Q: What chemical problem does this site on glutathione S-transferase GST-6.0, from Pseudomonadota, pose for a nanobody?

A: Its mostly helical surface mixes aromatic and aliphatic side chains with polar and charged ones. A binder has to cover greasy patches without stranding polar groups away from water. All structures and binding effects here come from computation, not measurement.

Q: Here is the target: MATDRRVTFFHAPNTRSSGVLVLLEELQAEYDLHLLRFATGEQRGSDYLDVNPMGKVPAIRHGDAVITEQAAVYMYLAELYPEQSLAPPPGDPRRGPYLRWMVYYGSCVEPAVVDKSLGRDGAERSRSPYGDYESVIWTIDRHWAQNPGPWWLGESFTAADALWGNAMHFLTHFKLIPPTPAITAYVTRFRERESVARALARDAEFARQLSG

And the starting nanobody: EVQLLESGGGEVQPGGSLRLSCAASGFTLGDYYMSWYRQAPGKQREWVSTIFDDGVIAYAESVKGRFTISRDNAKNTLYLQMSSLRAEDTAVYYCAKEVKRLTESIFEAISEIYWGQGTLVTVKP

The two are predicted to dock like this:
Amino acid sequence: MATDRRVTFFHAPNTRSSGVLVLLEELQAEYDLHLLRFATGEQRGSDYLDVNPMGKVPAIRHGDAVITEQAAVYMYLAELYPEQSLAPPPGDPRRGPYLRWMVYYGSCVEPAVVDKSLGRDGAERSRSPYGDYESVIWTIDRHWAQNPGPWWLGESFTAADALWGNAMHFLTHFKLIPPTPAITAYVTRFRERESVARALARDAEFARQLSG
Amino acid sequence: EVQLLESGGGEVQPGGSLRLSCAASGFTLGDYYMSWYRQAPGKQREWVSTIFDDGVIAYAESVKGRFTISRDNAKNTLYLQMSSLRAEDTAVYYCAKEVKRLTESIFEAISEIYWGQGTLVTVKP
Repeated sequence: MATDRRVTFFHAPNTRSSGVLVLLEELQAEYDLHLLRFATGEQRGSDYLDVNPMGKVPAIRHGDAVITEQAAVYMYLAELYPEQSLAPPPGDPRRGPYLRWMVYYGSCVEPAVVDKSLGRDGAERSRSPYGDYESVIWTIDRHWAQNPGPWWLGESFTAADALWGNAMHFLTHFKLIPPTPAITAYVTRFRERESVARALARDAEFARQLSG
Repeated sequence: EVQLLESGGGEVQPGGSLRLSCAASGFTLGDYYMSWYRQAPGKQREWVSTIFDDGVIAYAESVKGRFTISRDNAKNTLYLQMSSLRAEDTAVYYCAKEVKRLTESIFEAISEIYWGQGTLVTVKP
């Protein structure tokens, strides 16, 4: 386990996989990087579809295992580096909330944001497994009202923050969700971390490399 | 019309210092990601440093501890204070404004980069 933690990370800059760079910085992980050229459709090419049939990032390969879906990637990586304490372990009282929030983002937030952005009313709540945009915003606001931080699960930064910090920054920057005082304060704290600054700089360099 | 006008380049001895300036017009500099890049003869343009719209700063490893990026929002000007200069720092230095725009995917963005004309820095052998 500890001697063979090297993964291949399939990444495109300015995407949902940018938060995985933050996580890799926090883990001090060694990895091989595979940058995908979205402009030429590499994510839809047969080589990448053999890795992830959905044609999405992030994805990682670890030995013979391929891990797709952003929440699974974060959780898998954090558990490869248990000494960094970024994943609440089984038995930790934070474990349930950790799992809930890791899954919630992709399961509910992204679909609701898509509906809102496309001007769709969405399904009625009783017919929608992810509720609606207002329910998602209310759920995030309630989280902060009950859990003042500084991080998503309390006093310690976890893989949940690499996911949610990146997501909250992206979504507020593009005005896809309201920048409430709690979200704004959280994004500021997140971006002040040196690991986040390094990840953003690397992602900007990757974007330049792929465009030119 | 976006304009970025670099100045402050020149010749310097190894170990010396220079301060580069980039006067911006046509936009409010503090609202955007602002960067310095450089291009040595025969090489690809490389990233040097960025100051983000919220004031967070990042540096390339090769310049960390020697270069300082800053901005003066009242003068709408970006700066790069360079110290402990080395021969490998010889390059044309470019000011850049980065704008991120969403794609049709909604959770993907692209970077659009607006470049200045560049200012030459030569560190004598």

Numbering is sequential, not an antibody scheme, and each mutant is compared with the best design so far, the parent sequence. What does L102S in CDR3 do?

A: It is predicted to weaken binding greatly. Binder L102 rests against target F170, F174 and L176, whereas the mutant has no reliable pose. Serine is probably too small and polar to cover that patch.

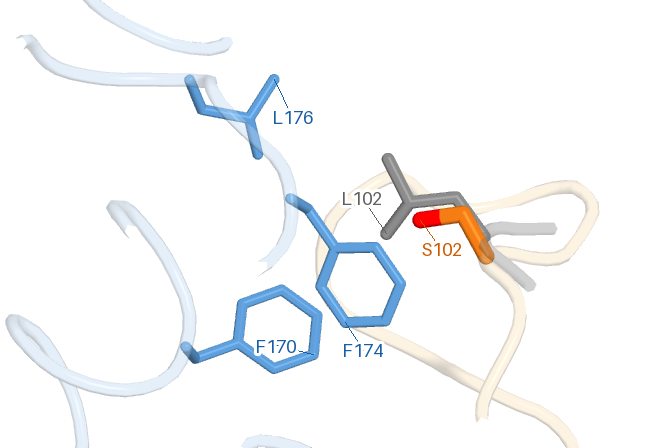
L102S beside target F170, F174 and L176, with the old side chain gray, the new one orange and target residues blue. Here and below, any dashes link polar atoms that lie close in one sampled model; the text goes by what most predictions agree on, which may be fewer bonds.

Q: And F52W in CDR2?

A: It is predicted to be harmless but no better, so it is not kept. Phenylalanine touches target L200, and tryptophan adds target R191 and A197. Binder Y33 gains contacts with target H169 and H173, while binder Y37 loses target R208.

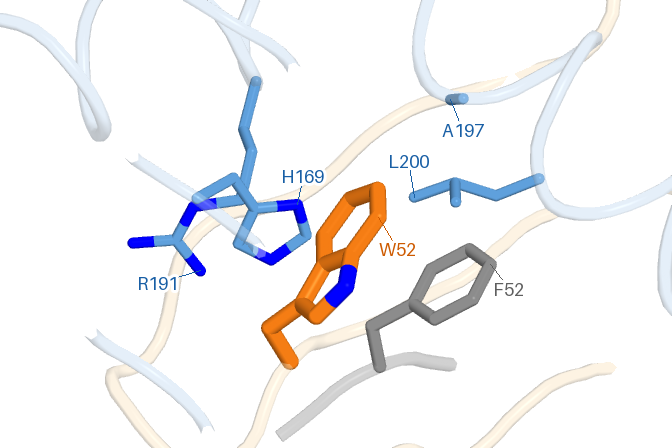
F52W with target H169, R191, A197 and L200.

Q: What about A109I in CDR3?

A: This is expected to hurt badly. Binder A109 lies against target F170 and F174 and shares a backbone-to-backbone hydrogen bond with target N14. With isoleucine, placement becomes uncertain, suggesting that the branched side chain fits poorly.

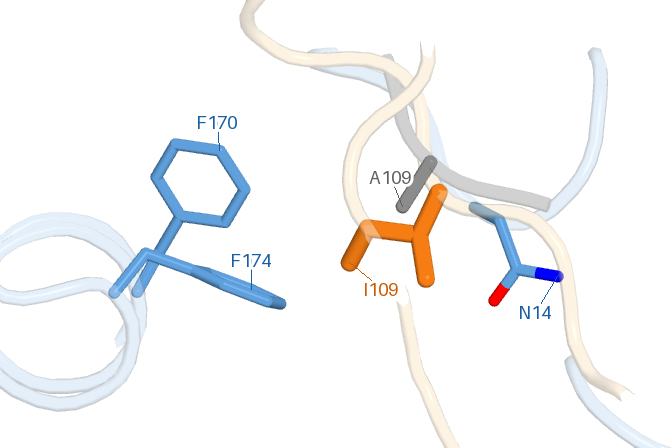
A109I with target N14, F170 and F174.

Q: How does I110T, next door, fare?

A: It is expected to reduce affinity. Either residue only grazes target N14, but binder L102 and I106 both lose target L176, and I106 also loses target L118. Despite gains elsewhere, threonine may support the loop's shape less well.

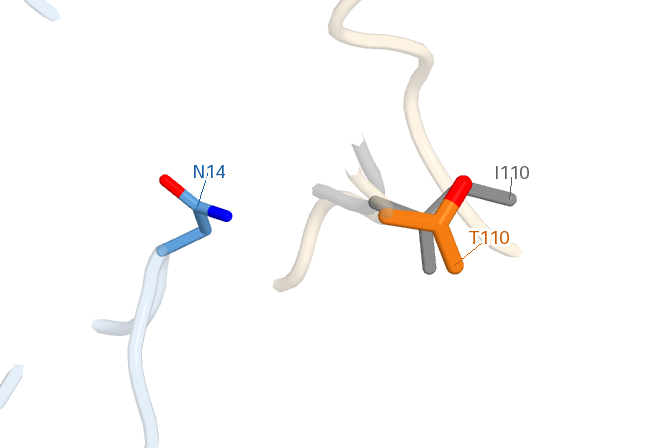
I110T near target N14.

Q: What happens with L102D/F107N?

A: The pair is predicted to be very harmful, and no dependable pose emerges. In the parent sequence, L102 covers its hydrophobic patch while F107 nestles among target R16, E110, V113, V114 and L171. Burying polar replacements is probably costly, though the effect of F107N alone is unknown.

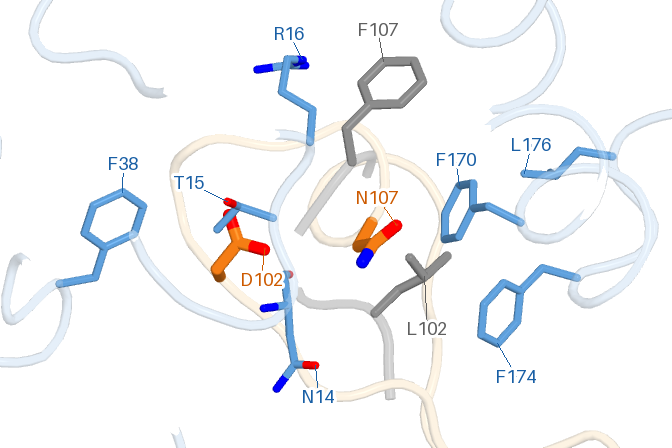
L102D/F107N with target N14, R16, F170, F174 and L176.

Q: And K100W/R101E, also in CDR3?

A: It is predicted to strengthen binding and becomes the parent sequence. Tryptophan keeps lysine's hydrogen bond to target N14 and contact with F174, and adds target H169, F170 and H173. Binder Y33 also gains hydrogen bonds to both histidines, while position 101 only skims target F174 before and after. The broad indole plausibly suits this aromatic surface, but neither edit can be credited separately.

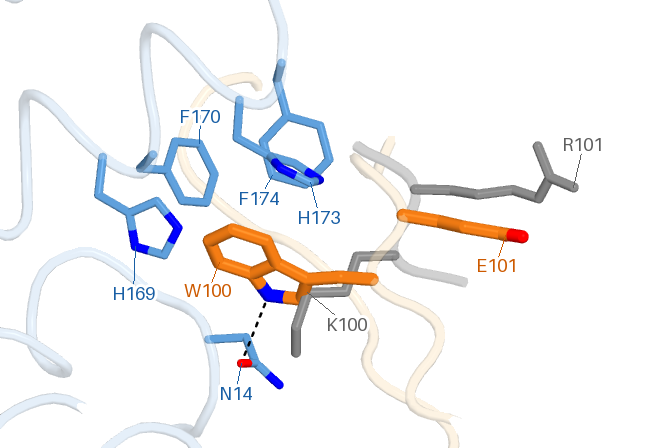
K100W/R101E with target N14, H169, F170, H173 and F174.

Q: What does F52W do in this background?

A: Here it is expected to hurt. Both rings reach target R191 and L200, but binder Y33 loses its hydrogen bonds to target H169 and H173. The larger ring may disturb that arrangement while adding no contact of its own.

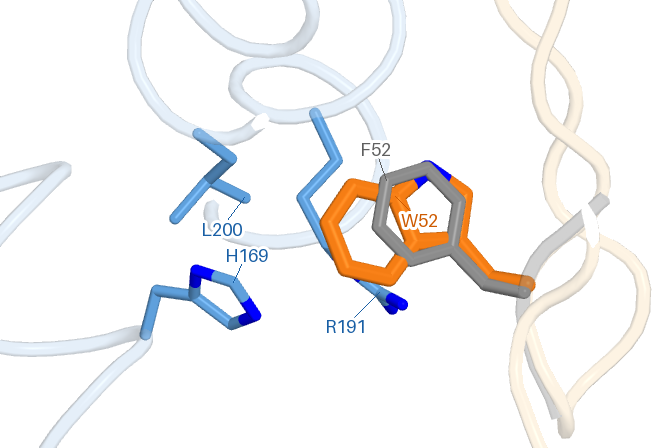
F52W with target H169, R191 and L200.

Q: And F52G/E101V?

A: Together they are predicted to weaken binding. Glycine gives up target L200 and scarcely reaches R191, and binder Y33 trades target H173 for R191. Binder position 101 stays peripheral. Losing the ring is a plausible cause, although valine could contribute.

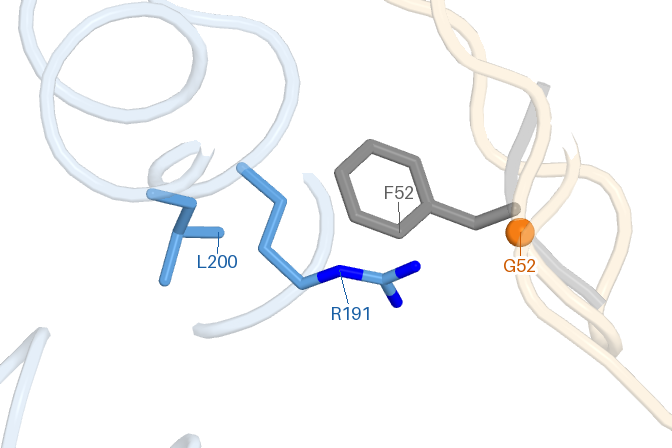
F52G with target R191 and L200.

Q: What about I110L/S111G in CDR3?

A: This mutant is expected to reduce affinity. Leucine, like isoleucine, hardly meets target N14, and glycine removes serine's hydrogen bond to it. That loss or a looser loop could be responsible.

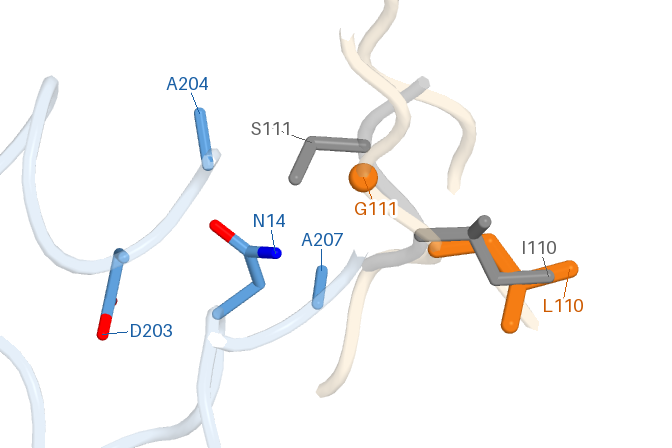
I110L/S111G with target N14, D203, A204 and A207.

Q: How does I57T/I113E, spanning CDR2 and CDR3, turn out?

A: It is predicted to weaken binding sharply, leaving the pose unresolved. Binder I57 only brushes target E192, whereas binder I113 sits on target A204. Glutamate may be unwelcome against that methyl group and near target E205, but the edits are not separated.

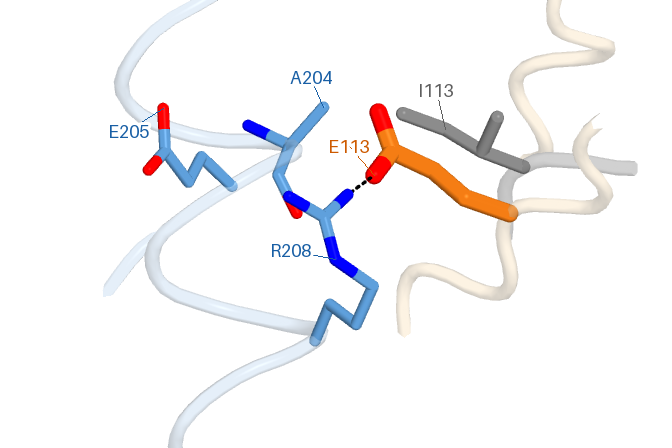
I113E with target A204, E205 and R208.

Q: And V56Q in CDR2?

A: It is expected to reduce affinity greatly. Valine fits against target T188 and R191, while glutamine meets target E192 instead. Binder D53 and K64 gain salt bridges to target R191 and E194, respectively, but binder Y33 loses target H173 and binder Y37 loses target A201. The longer, polar side chain seems to shift how the nanobody sits.

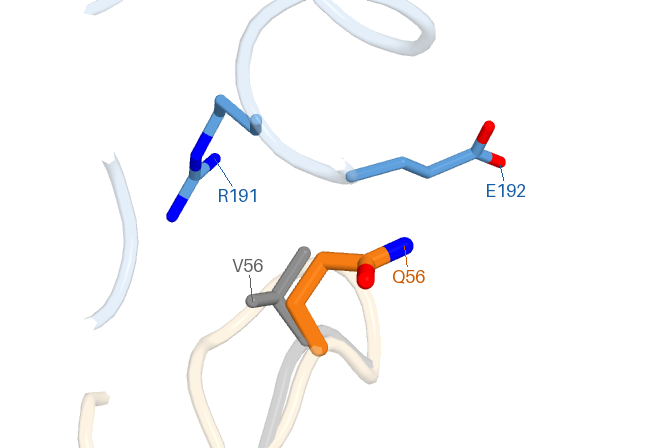
V56Q with target R191 and E192, the old binder laid onto the new pose.

Q: What does S111Q do?

A: It is predicted to be harmful. Glutamine retains a hydrogen bond to target N14, adds one to the backbone of target A204, and lies against both. These contacts do not explain the result.

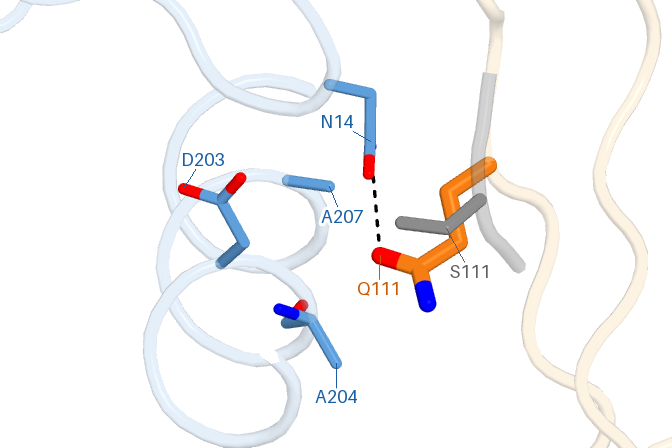
S111Q with target N14, D203, A204 and A207.

Q: And I113L?

A: This edit is expected to enhance affinity and is carried forward. Leucine keeps target A204 and also reaches E205, while binder Y33 settles against target H169. Moving the branch point outward may improve the fit to the helix without introducing charge.

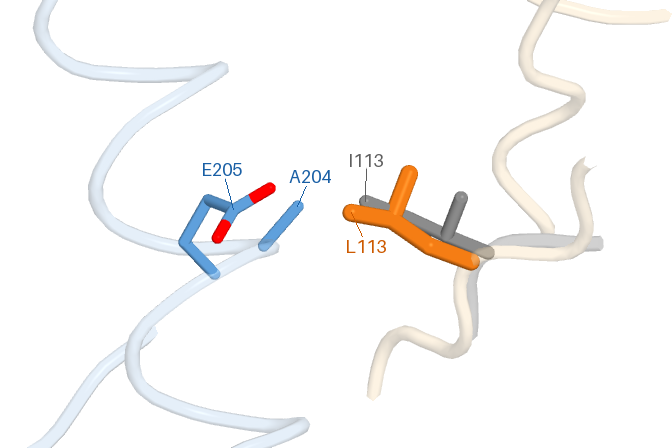
I113L with target A204 and E205.

Q: What about Y32D in CDR1?

A: It is predicted to be helpful and joins the parent sequence. Neither residue makes a lasting target contact. Elsewhere, binder I106 gains target L176 and binder Y33 loses its packing against target H169, which leaves the benefit unexplained.

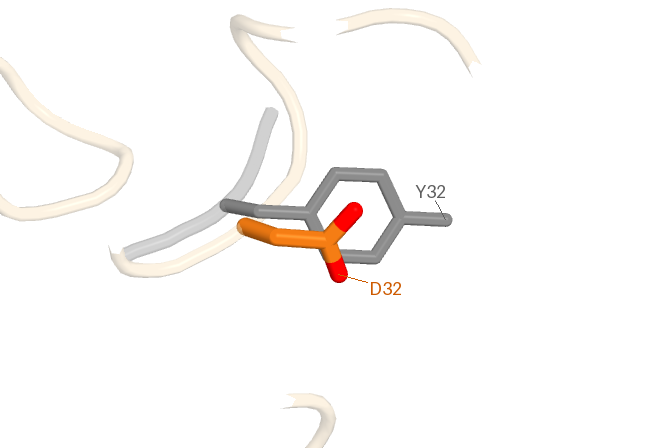
Y32D, with no target residue close enough to be drawn.

Q: How does I106D/A109F fare?

A: It is expected to hurt severely. Binder I106 covers target V114, S117 and L176, but aspartate abandons them and only grazes target K56. Binder F109 keeps alanine's contacts and presses on target N14, while binder W100 loses target N14 and F170. Both misplaced charge and crowding may contribute.

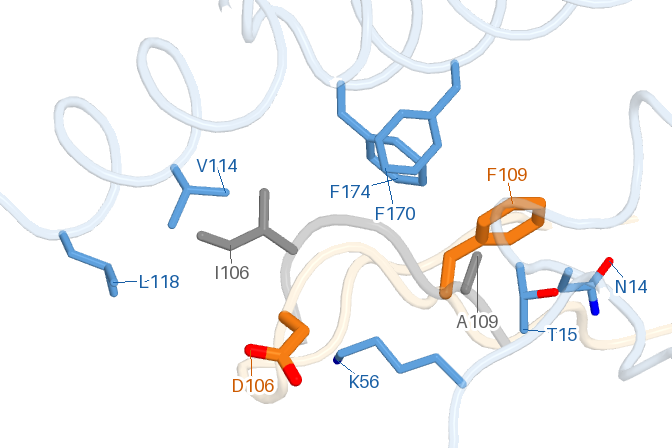
I106D/A109F with target N14, K56, V114, F170 and F174.

Q: And F52W on the current parent sequence?

A: It is predicted to weaken binding greatly. Target R191 and L200 stay in contact, but binder Y33 again loses target H169 and H173. Tryptophan appears costly once those hydrogen bonds are there to lose, though the contacts do not explain why the penalty is now larger.

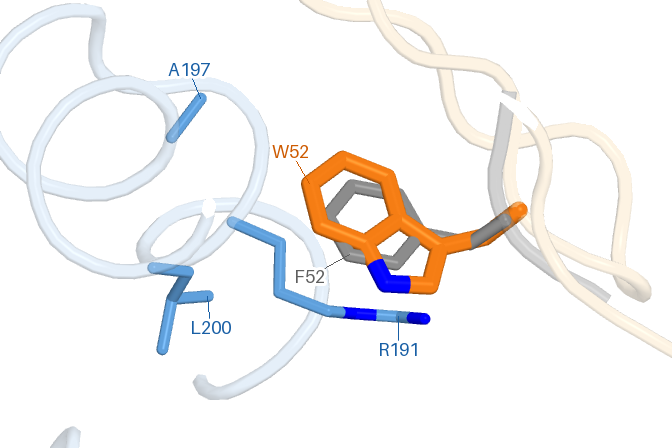
F52W with target R191, A197 and L200.

Q: Which design comes out best overall?

A: Y32D/K100W/R101E/I113L is predicted to bind far more strongly than the start, with a confidently modelled interface. Its sequence is: EVQLLESGGGEVQPGGSLRLSCAASGFTLGDDYMSWYRQAPGKQREWVSTIFDDGVIAYAESVKGRFTISRDNAKNTLYLQMSSLRAEDTAVYYCAKEVWELTESIFEAISELYWGQGTLVTVKP

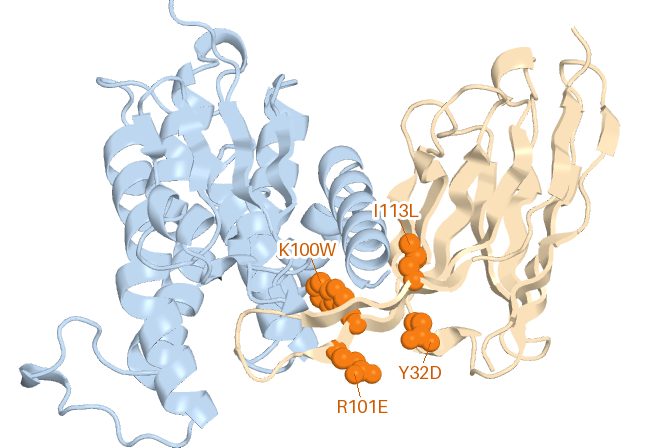
The whole complex, with the target pale blue, the binder pale orange and the Y32D/K100W/R101E/I113L side chains as orange spheres.

Q: So what does this target want from a binder?

A: The predictions favor a CDR3 that covers target F170 and F174 with an aromatic W100 (introduced alongside E101), a hydrophobic L102 and a small A109. Nonpolar I106 and F107 extend that cover toward target V114. Target N14 takes hydrogen bonds from binder W100, the A109 backbone and a compact S111, while binder L113 suits target A204 and E205.

Outside CDR3, they favor phenylalanine at 52 and a short, nonpolar V56 around target R191, which forms a salt bridge with binder D54. They also favor preserving binder Y33's hydrogen bonds to target H169 and H173, and placing aspartate at binder position 32.

They argue against polar replacements for the hydrophobic contacts, extra bulk at binder positions 52, 109 and 111, and assuming that a residue with little contact, such as binder I110, is free to change. More contacts alone do not guarantee better predicted binding.